Target, a polymer-forming cytoskeletal protein from Slackia heliotrinireducens: MIDGTYAIAARVGNEEKKGTVTLKTAGSKVKAKLDAFIIKGEFEGTASGDSFRFDGVVKVLFKKARFQVDGKVDGDRLTAVAKAEGASLNIEGTRM

Starting binder, a 93-residue minibinder: DDDDDDEEEDDEEYDPNVPPSYLFLYAFMQYLVFVQENPGKIPPSISRRMNRVLLRWRRKLDKETDPEKQMRLFKRAMRKSRRIERDFERLMQ

Predicted structure:
Amino acid sequence: MIDGTYAIAARVGNEEKKGTVTLKTAGSKVKAKLDAFIIKGEFEGTASGDSFRFDGVVKVLFKKARFQVDGKVDGDRLTAVAKAEGASLNIEGTRM
Amino acid sequence: DDDDDDEEEDDEEYDPNVPPSYLFLYAFMQYLVFVQENPGKIPPSISRRMNRVLLRWRRKLDKETDPEKQMRLFKRAMRKSRRIERDFERLMQ
Repeated sequence: MIDGTYAIAARVGNEEKKGTVTLKTAGSKVKAKLDAFIIKGEFEGTASGDSFRFDGVVKVLFKKARFQVDGKVDGDRLTAVAKAEGASLNIEGTRM
Repeated sequence: DDDDDDEEEDDEEYDPNVPPSYLFLYAFMQYLVFVQENPGKIPPSISRRMNRVLLRWRRKLDKETDPEKQMRLFKRAMRKSRRIERDFERLMQ
């Protein structure tokens, strides 16, 4: 079960960005309530077993940016990889 | 004060239904690309400027409910962040 609140962190350059995410599943759907660094909001994705995925397109000012987050929960440990615009970010979390 | 920056953005198409979370996400994606394209090269002073611009903007946008004002705040933050990137590029020249 992936539902829960996790203290998350990711290294961006020489800095560590921290925050929280709350995952809540309903069937194969999952909502993430994220508050980390400059990002605050709710996102919807899919979940299967202990794995989850969020993806989409952000369209702002005639520009499109695709993003994808794939992750999993193993006990109290969350791991995820976020990809966007050719960049990628490893995310680690611990259930609070 | 900060709001006296007359950064008249053009008449670009605006989607009034873009939620703030997507503006935050887009800004983070641009920041991530900038940092990862320059591994180990960004001086702490540039990083502090960038973080300050982005975090100040998040606080302002978080309080704003008018979609047109939200987009204006977003455009200004992106322009300030781009200026910091250009300043970094000049330092590397």

The site is a largely hydrophobic surface of target strands and loops. It includes Val12, Phe37, Ile38, Ile39, Val58, Val60, Phe67 and Leu89, along with the charged Glu15, Lys17, Asp35 and Lys40. The binder lays its first helix across this surface, with further contacts from its second and third helices and its N-terminal loop. All structures and binding outcomes here come from computation, and none has been measured experimentally. Each candidate mutates the binder and is compared with the running best, initially the starting sequence.

What does Val33Ala do? The binder's Val33, in the first helix, only grazes the target's Ala84, Glu85 and Ala87.

Prediction: Computed binding is essentially unchanged, and the starting design remains the running best. Alanine makes no lasting contact with the target, which suggests that the valine's glancing touch contributes little.

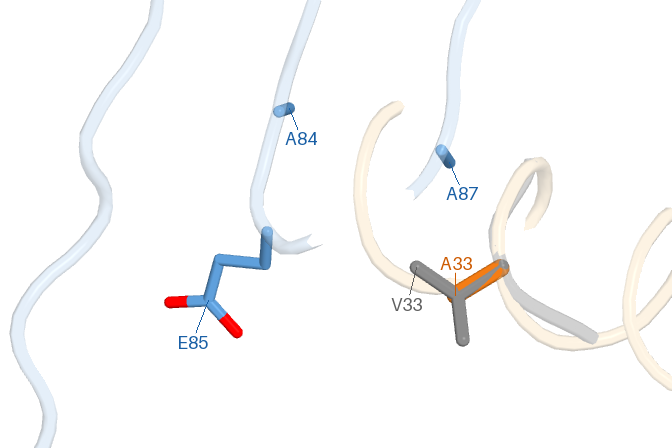
Val33Ala beside target Ala84, Glu85 and Ala87, with the old side chain in gray, the new one in orange and target residues in blue. Here and below, any dashes link polar atoms that lie close in one sampled model; a bond that most other predictions lack is treated as absent in the text.

How does Tyr22Leu fare? Tyr22, early in the binder's first helix, rests against the target's Val58.

Prediction: The candidate comes out level in the prediction, so tyrosine stays. Leucine reaches Val58 too, and this contact apparently needs neither an aromatic ring nor a hydroxyl.

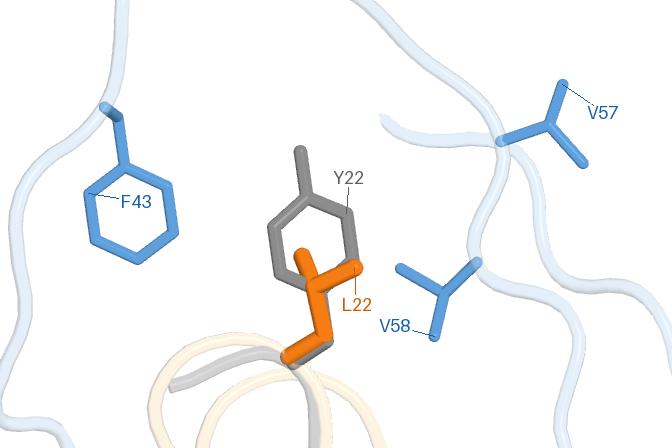
Tyr22Leu with target Phe43, Val57 and Val58.

What follows from Ser21Glu? The binder's small Ser21, also in the first helix, lies against target Gly41 and Phe43.

Prediction: Predicted affinity is about the same, and the mutation is not kept. Glutamate touches Phe43 but no longer Gly41. It finds no salt bridge, so the added charge seems to be tolerated without being put to use.

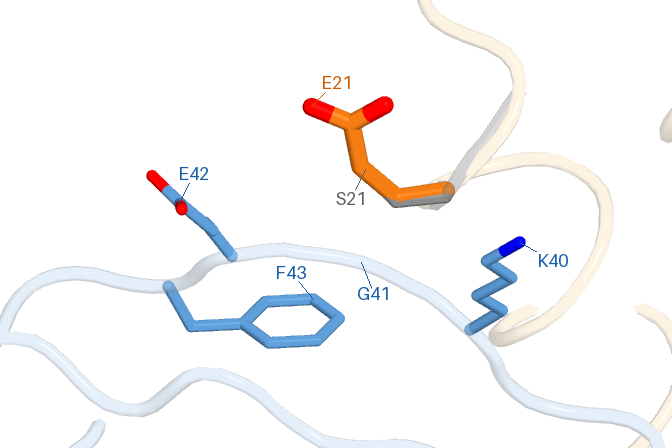
Ser21Glu with target Lys40, Gly41, Glu42 and Phe43.

What is the effect of Glu13Ile? Glu13 belongs to the binder's N-terminal loop and leans on Phe62, in a loop of the target.

Prediction: The two designs are comparable predicted binders, and Glu13 is retained. Isoleucine also meets Phe62. A hydrophobic side chain is a natural partner for that ring, but a contact between two loops may be too mobile to reward it.

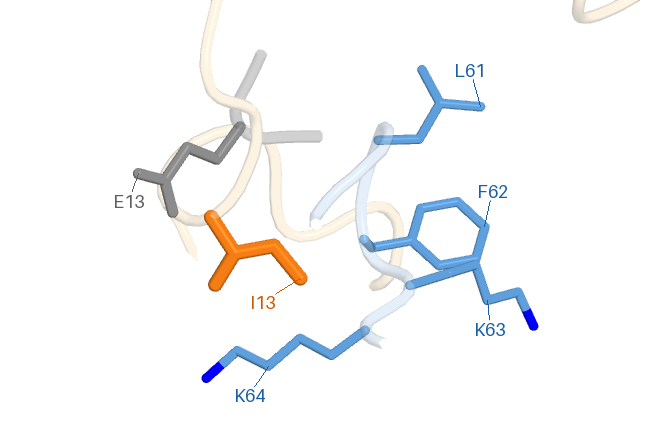
Glu13Ile, with the old binder overlaid on the new pose, near target Leu61, Phe62, Lys63 and Lys64.

What happens with Phe28Tyr? From the middle of the binder's first helix, Phe28 nestles among target Phe37, Ile38, Ile39 and Leu89.

Prediction: The mutation is computed to be strongly unfavorable and is dropped. Tyrosine keeps the same neighbors, while elsewhere the salt bridge from binder Asp62 to target Lys40 disappears. The likely problem is the hydroxyl, which needs extra room and a hydrogen-bonding partner in a hydrophobic pocket.

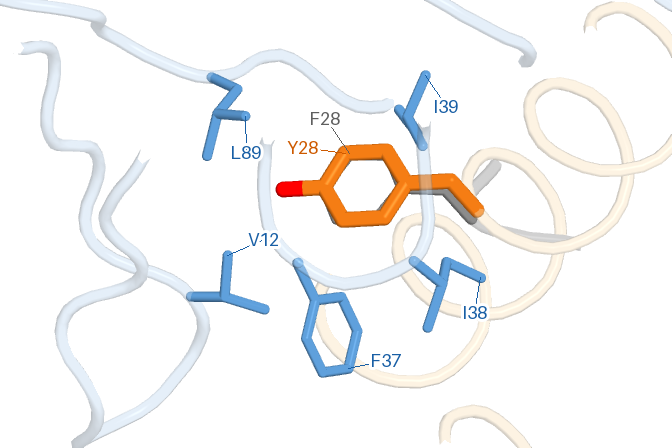
Phe28Tyr among target Val12, Phe37, Ile38, Ile39 and Leu89.

How does Ala27Val compare? Ala27, in the binder's first helix, only just reaches the target's Ile38.

Prediction: Predicted affinity is higher, and this candidate becomes the running best. Valine sits firmly against Ile38, and binder Met29 gains a contact with target Val58. The extra methyl groups probably fill space that alanine leaves open beside a hydrophobic side chain.

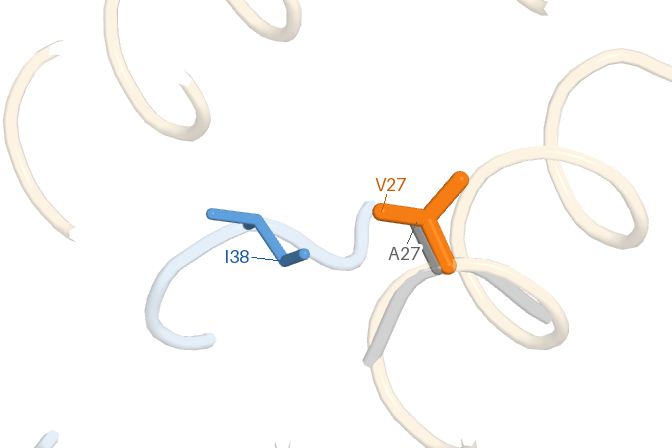
Ala27Val beside target Ile38.

With Val27 in place, what does Asp2Glu do? Asp2, in the binder's acidic N-terminal tail, has no persistent partner on the target.

Prediction: Modelled binding hardly moves, and the running best stands. Glutamate finds no partner either, as one might expect when the charge is conserved at a position away from the interface.

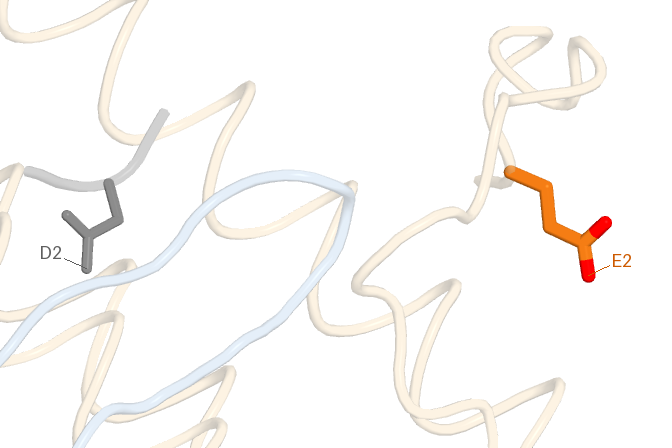
Asp2Glu, with the old binder overlaid on the new pose and no target residue near enough to show.

What comes of Leu25Phe? The binder's Leu25, in the first helix, contacts both Val58 and Phe67 on the target's strands.

Prediction: This candidate is a much poorer predicted binder, so leucine stays. Phenylalanine touches Phe67 but loses Val58, and binder Met29 also parts from Val58. Both side chains are hydrophobic, which points to shape: the larger, flat ring probably cannot settle where the branched leucine fits.

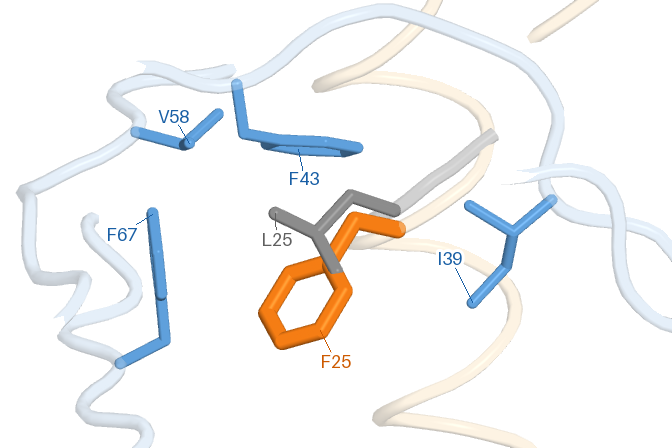
Leu25Phe with target Ile39, Phe43, Val58 and Phe67.

How does Arg58Thr turn out? Arg58, in the binder's second helix, forms a salt bridge with target Asp35 and a hydrogen bond to the backbone of Phe37. It also lies along Ile38, close to the like-charged Lys40.

Prediction: The candidate falls far behind in the prediction and is set aside. Threonine retains only the Ile38 contact. Binder Asp62 loses touch with target Lys40, while binder Tyr22 picks up target Phe67. Losing arginine's long reach and polar bonds appears to outweigh any relief from repulsion by Lys40.

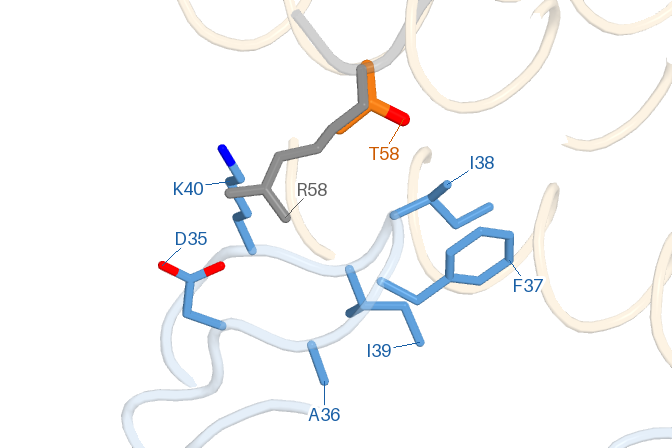
Arg58Thr with target Asp35, Phe37, Ile38 and Lys40.

What does Leu23Arg bring? Leu23, in the binder's first helix, sits against the target's Val60.

Prediction: The mutation is predicted to impair binding and is not adopted. Arginine has no stable hold on the target. Binder Ser21 also loses target Phe43, and binder Tyr26 loses target Lys63 and Ala65. Replacing a hydrophobic contact with a charge seems to loosen this end of the helix.

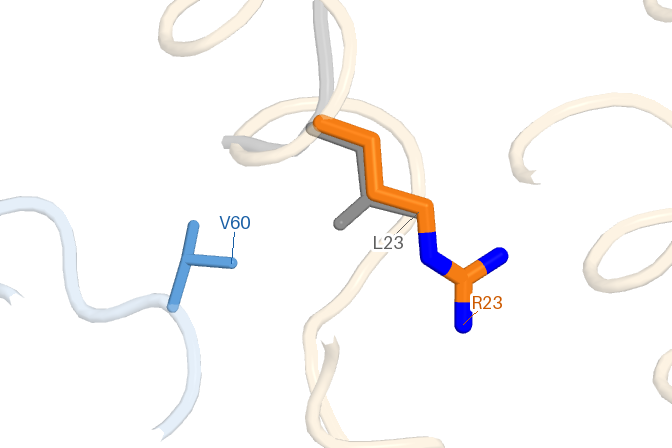
Leu23Arg near target Val60.

What about Phe28Gln? This returns to the binder ring lodged among target Phe37, Ile38, Ile39 and Leu89.

Prediction: Predicted affinity is far lower, and Phe28 is kept. Glutamine touches the first three but not Leu89. Binder Ser21 comes away from target Gly41 and Phe43, and binder Met29 from target Val58. Together with the tyrosine result, this suggests a pocket that needs filling and accepts polar groups poorly.

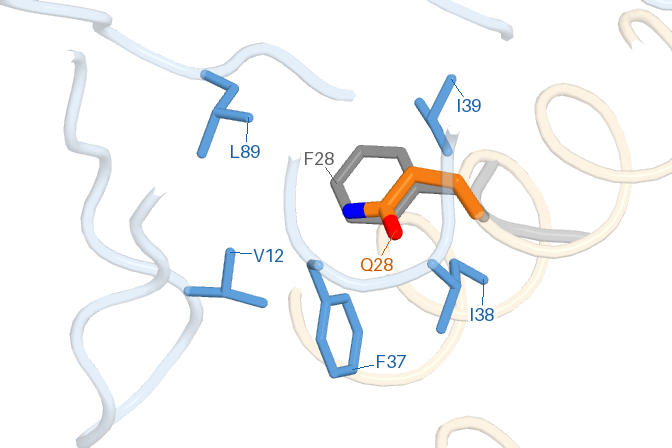
Phe28Gln among target Val12, Phe37, Ile38, Ile39 and Leu89.

How does Asp6Asn fare? Asp6 is another residue of the binder's tail that makes no regular contact with the target.

Prediction: The computed effect is neutral, leaving the running best as it is. Asparagine does not engage the target either, so this charge seems dispensable. The contact between binder Met29 and target Val58 lapses here too, a hint that it matters little by itself.

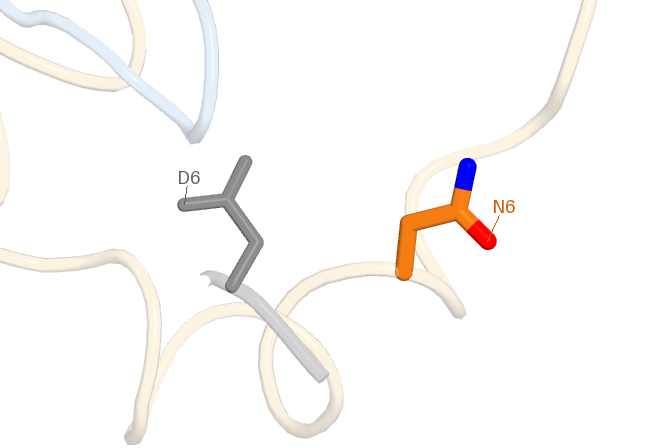
Asp6Asn, with the old binder overlaid on the new pose and no target residue within drawing range.

What is the result of Phe24Arg? The binder's Phe24, in the first helix, lies across target Ile38, Ile39 and Lys40.

Prediction: The mutation is predicted to improve binding, making Ala27Val/Phe24Arg the running best. Arginine keeps those contacts and adds a hydrogen bond to the backbone of Ile38. Binder Leu54 gains target Phe37, although binder Ser21 loses target Gly41 and Phe43, and binder Met29 loses target Val58. Arginine's hydrocarbon stem probably stands in for the ring, while its tip supplies a bond that phenylalanine's side chain cannot.

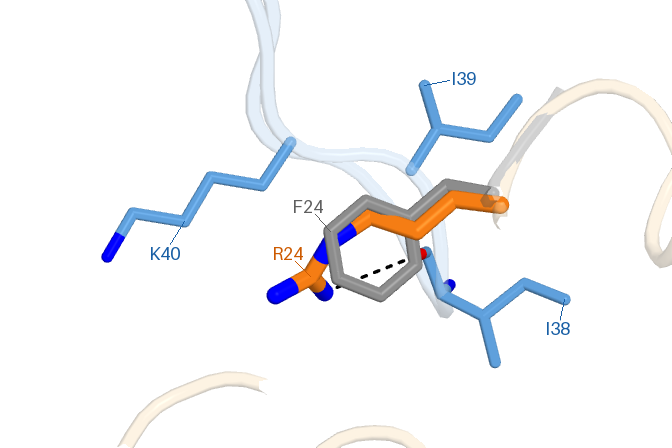
Phe24Arg with target Ile38, Ile39 and Lys40.

On this background, what does Leu54Phe do? Leu54, in the binder's second helix, now rests on the target's Phe37.

Prediction: The candidate comes out behind in the prediction, and leucine is retained. The new ring still touches Phe37. Binder Phe28 and Met29 gain target Val12 and Val58, respectively, while binder Tyr26 loses target Lys63. These contacts do not readily explain the decline, though the bulkier ring may shift how the helices sit.

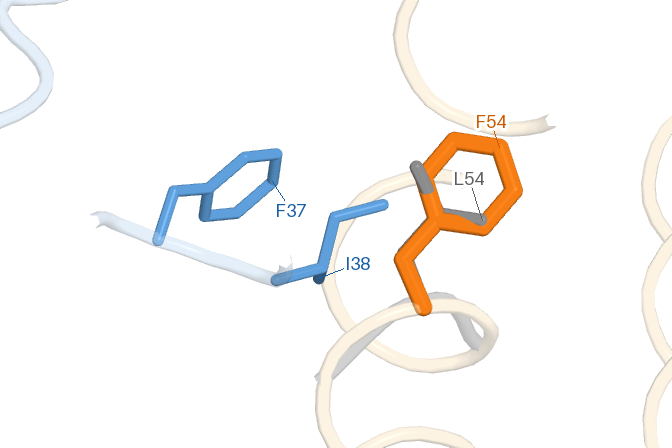
Leu54Phe beside target Phe37 and Ile38.

What follows from Tyr22Gln? Here the binder tyrosine that contacts target Val58 gives way to a polar amide.

Prediction: Predicted affinity stays roughly where it is, and the mutation is not carried forward. Glutamine keeps the Val58 contact and adds a hydrogen bond to the backbone of target Lys59. Since tyrosine, leucine and glutamine all serve, this position appears permissive, and the new bond may merely replace one with water.

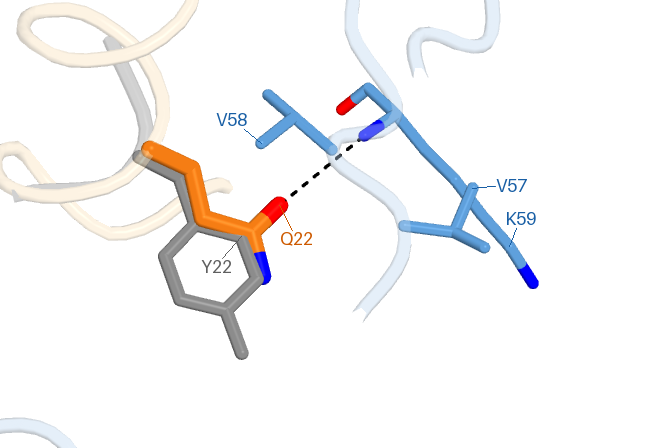
Tyr22Gln with target Val57, Val58 and Lys59.

How does Arg24Glu compare? The binder's Arg24 contacts target Ile38, Ile39 and Lys40 and hydrogen bonds to the Ile38 backbone.

Prediction: The charge reversal is computed to be unfavorable, so arginine stays. Glutamate still touches Ile38 and Ile39, but its hydrogen bond goes to the backbone of Lys40, and it forms no salt bridge with that lysine. Binder Arg58 gains a contact with Lys40. The position seems to favor arginine's length and its bond to Ile38 over simply opposing the nearby charge.

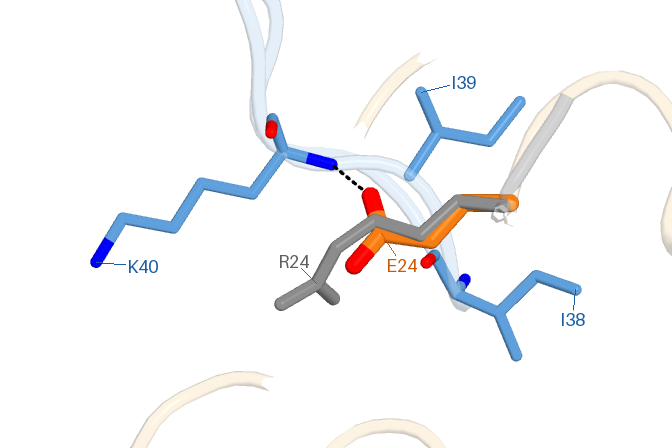
Arg24Glu with target Ile38, Ile39 and Lys40.

The best design overall carries Phe24Arg/Ala27Val. It is a better predicted binder than the starting design, and its interface is modelled with confidence.

Final sequence: DDDDDDEEEDDEEYDPNVPPSYLRLYVFMQYLVFVQENPGKIPPSISRRMNRVLLRWRRKLDKETDPEKQMRLFKRAMRKSRRIERDFERLMQ

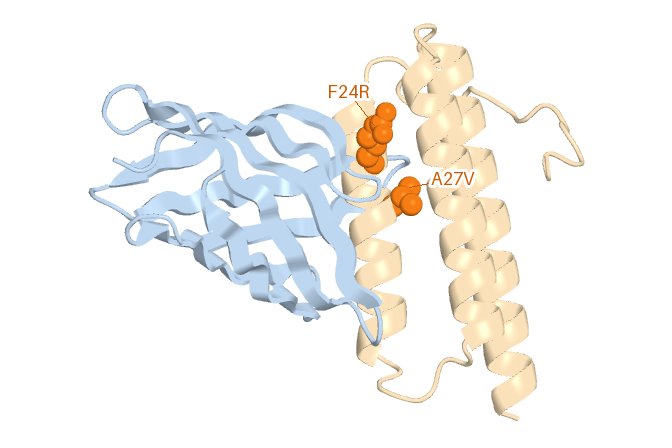
The final complex, with the target in pale blue, the binder in pale orange and the side chains changed by Phe24Arg/Ala27Val as orange spheres.

For this target, the predictions favor a first helix with closely fitted hydrophobic side chains. Binder Phe28 fills the pocket of target Phe37, Ile38, Ile39 and Leu89, binder Leu25 spans target Val58 and Phe67, and binder Leu23 covers target Val60. At binder position 27, valine suits target Ile38 better than alanine does. Binder Tyr26, Met29, Tyr31, Leu32 and Phe74 extend this surface, and Gln36 and Asn51 add hydrogen bonds, but none of these has been varied.

Around the target segment from Asp35 to Lys40, the predictions favor long side chains that combine packing with hydrogen bonding. Binder Arg24 bonds to the Ile38 backbone, and binder Arg58 to Asp35 and the Phe37 backbone, despite the positive Lys40 nearby. Binder positions 2, 6, 13, 21, 22 and 33 accept the mutations tried with little computed effect. The changes to avoid, by these predictions, are a polar group at binder position 28, phenylalanine in place of leucine at 25 or 54, arginine at 23, glutamate at 24, and a short side chain such as threonine at 58.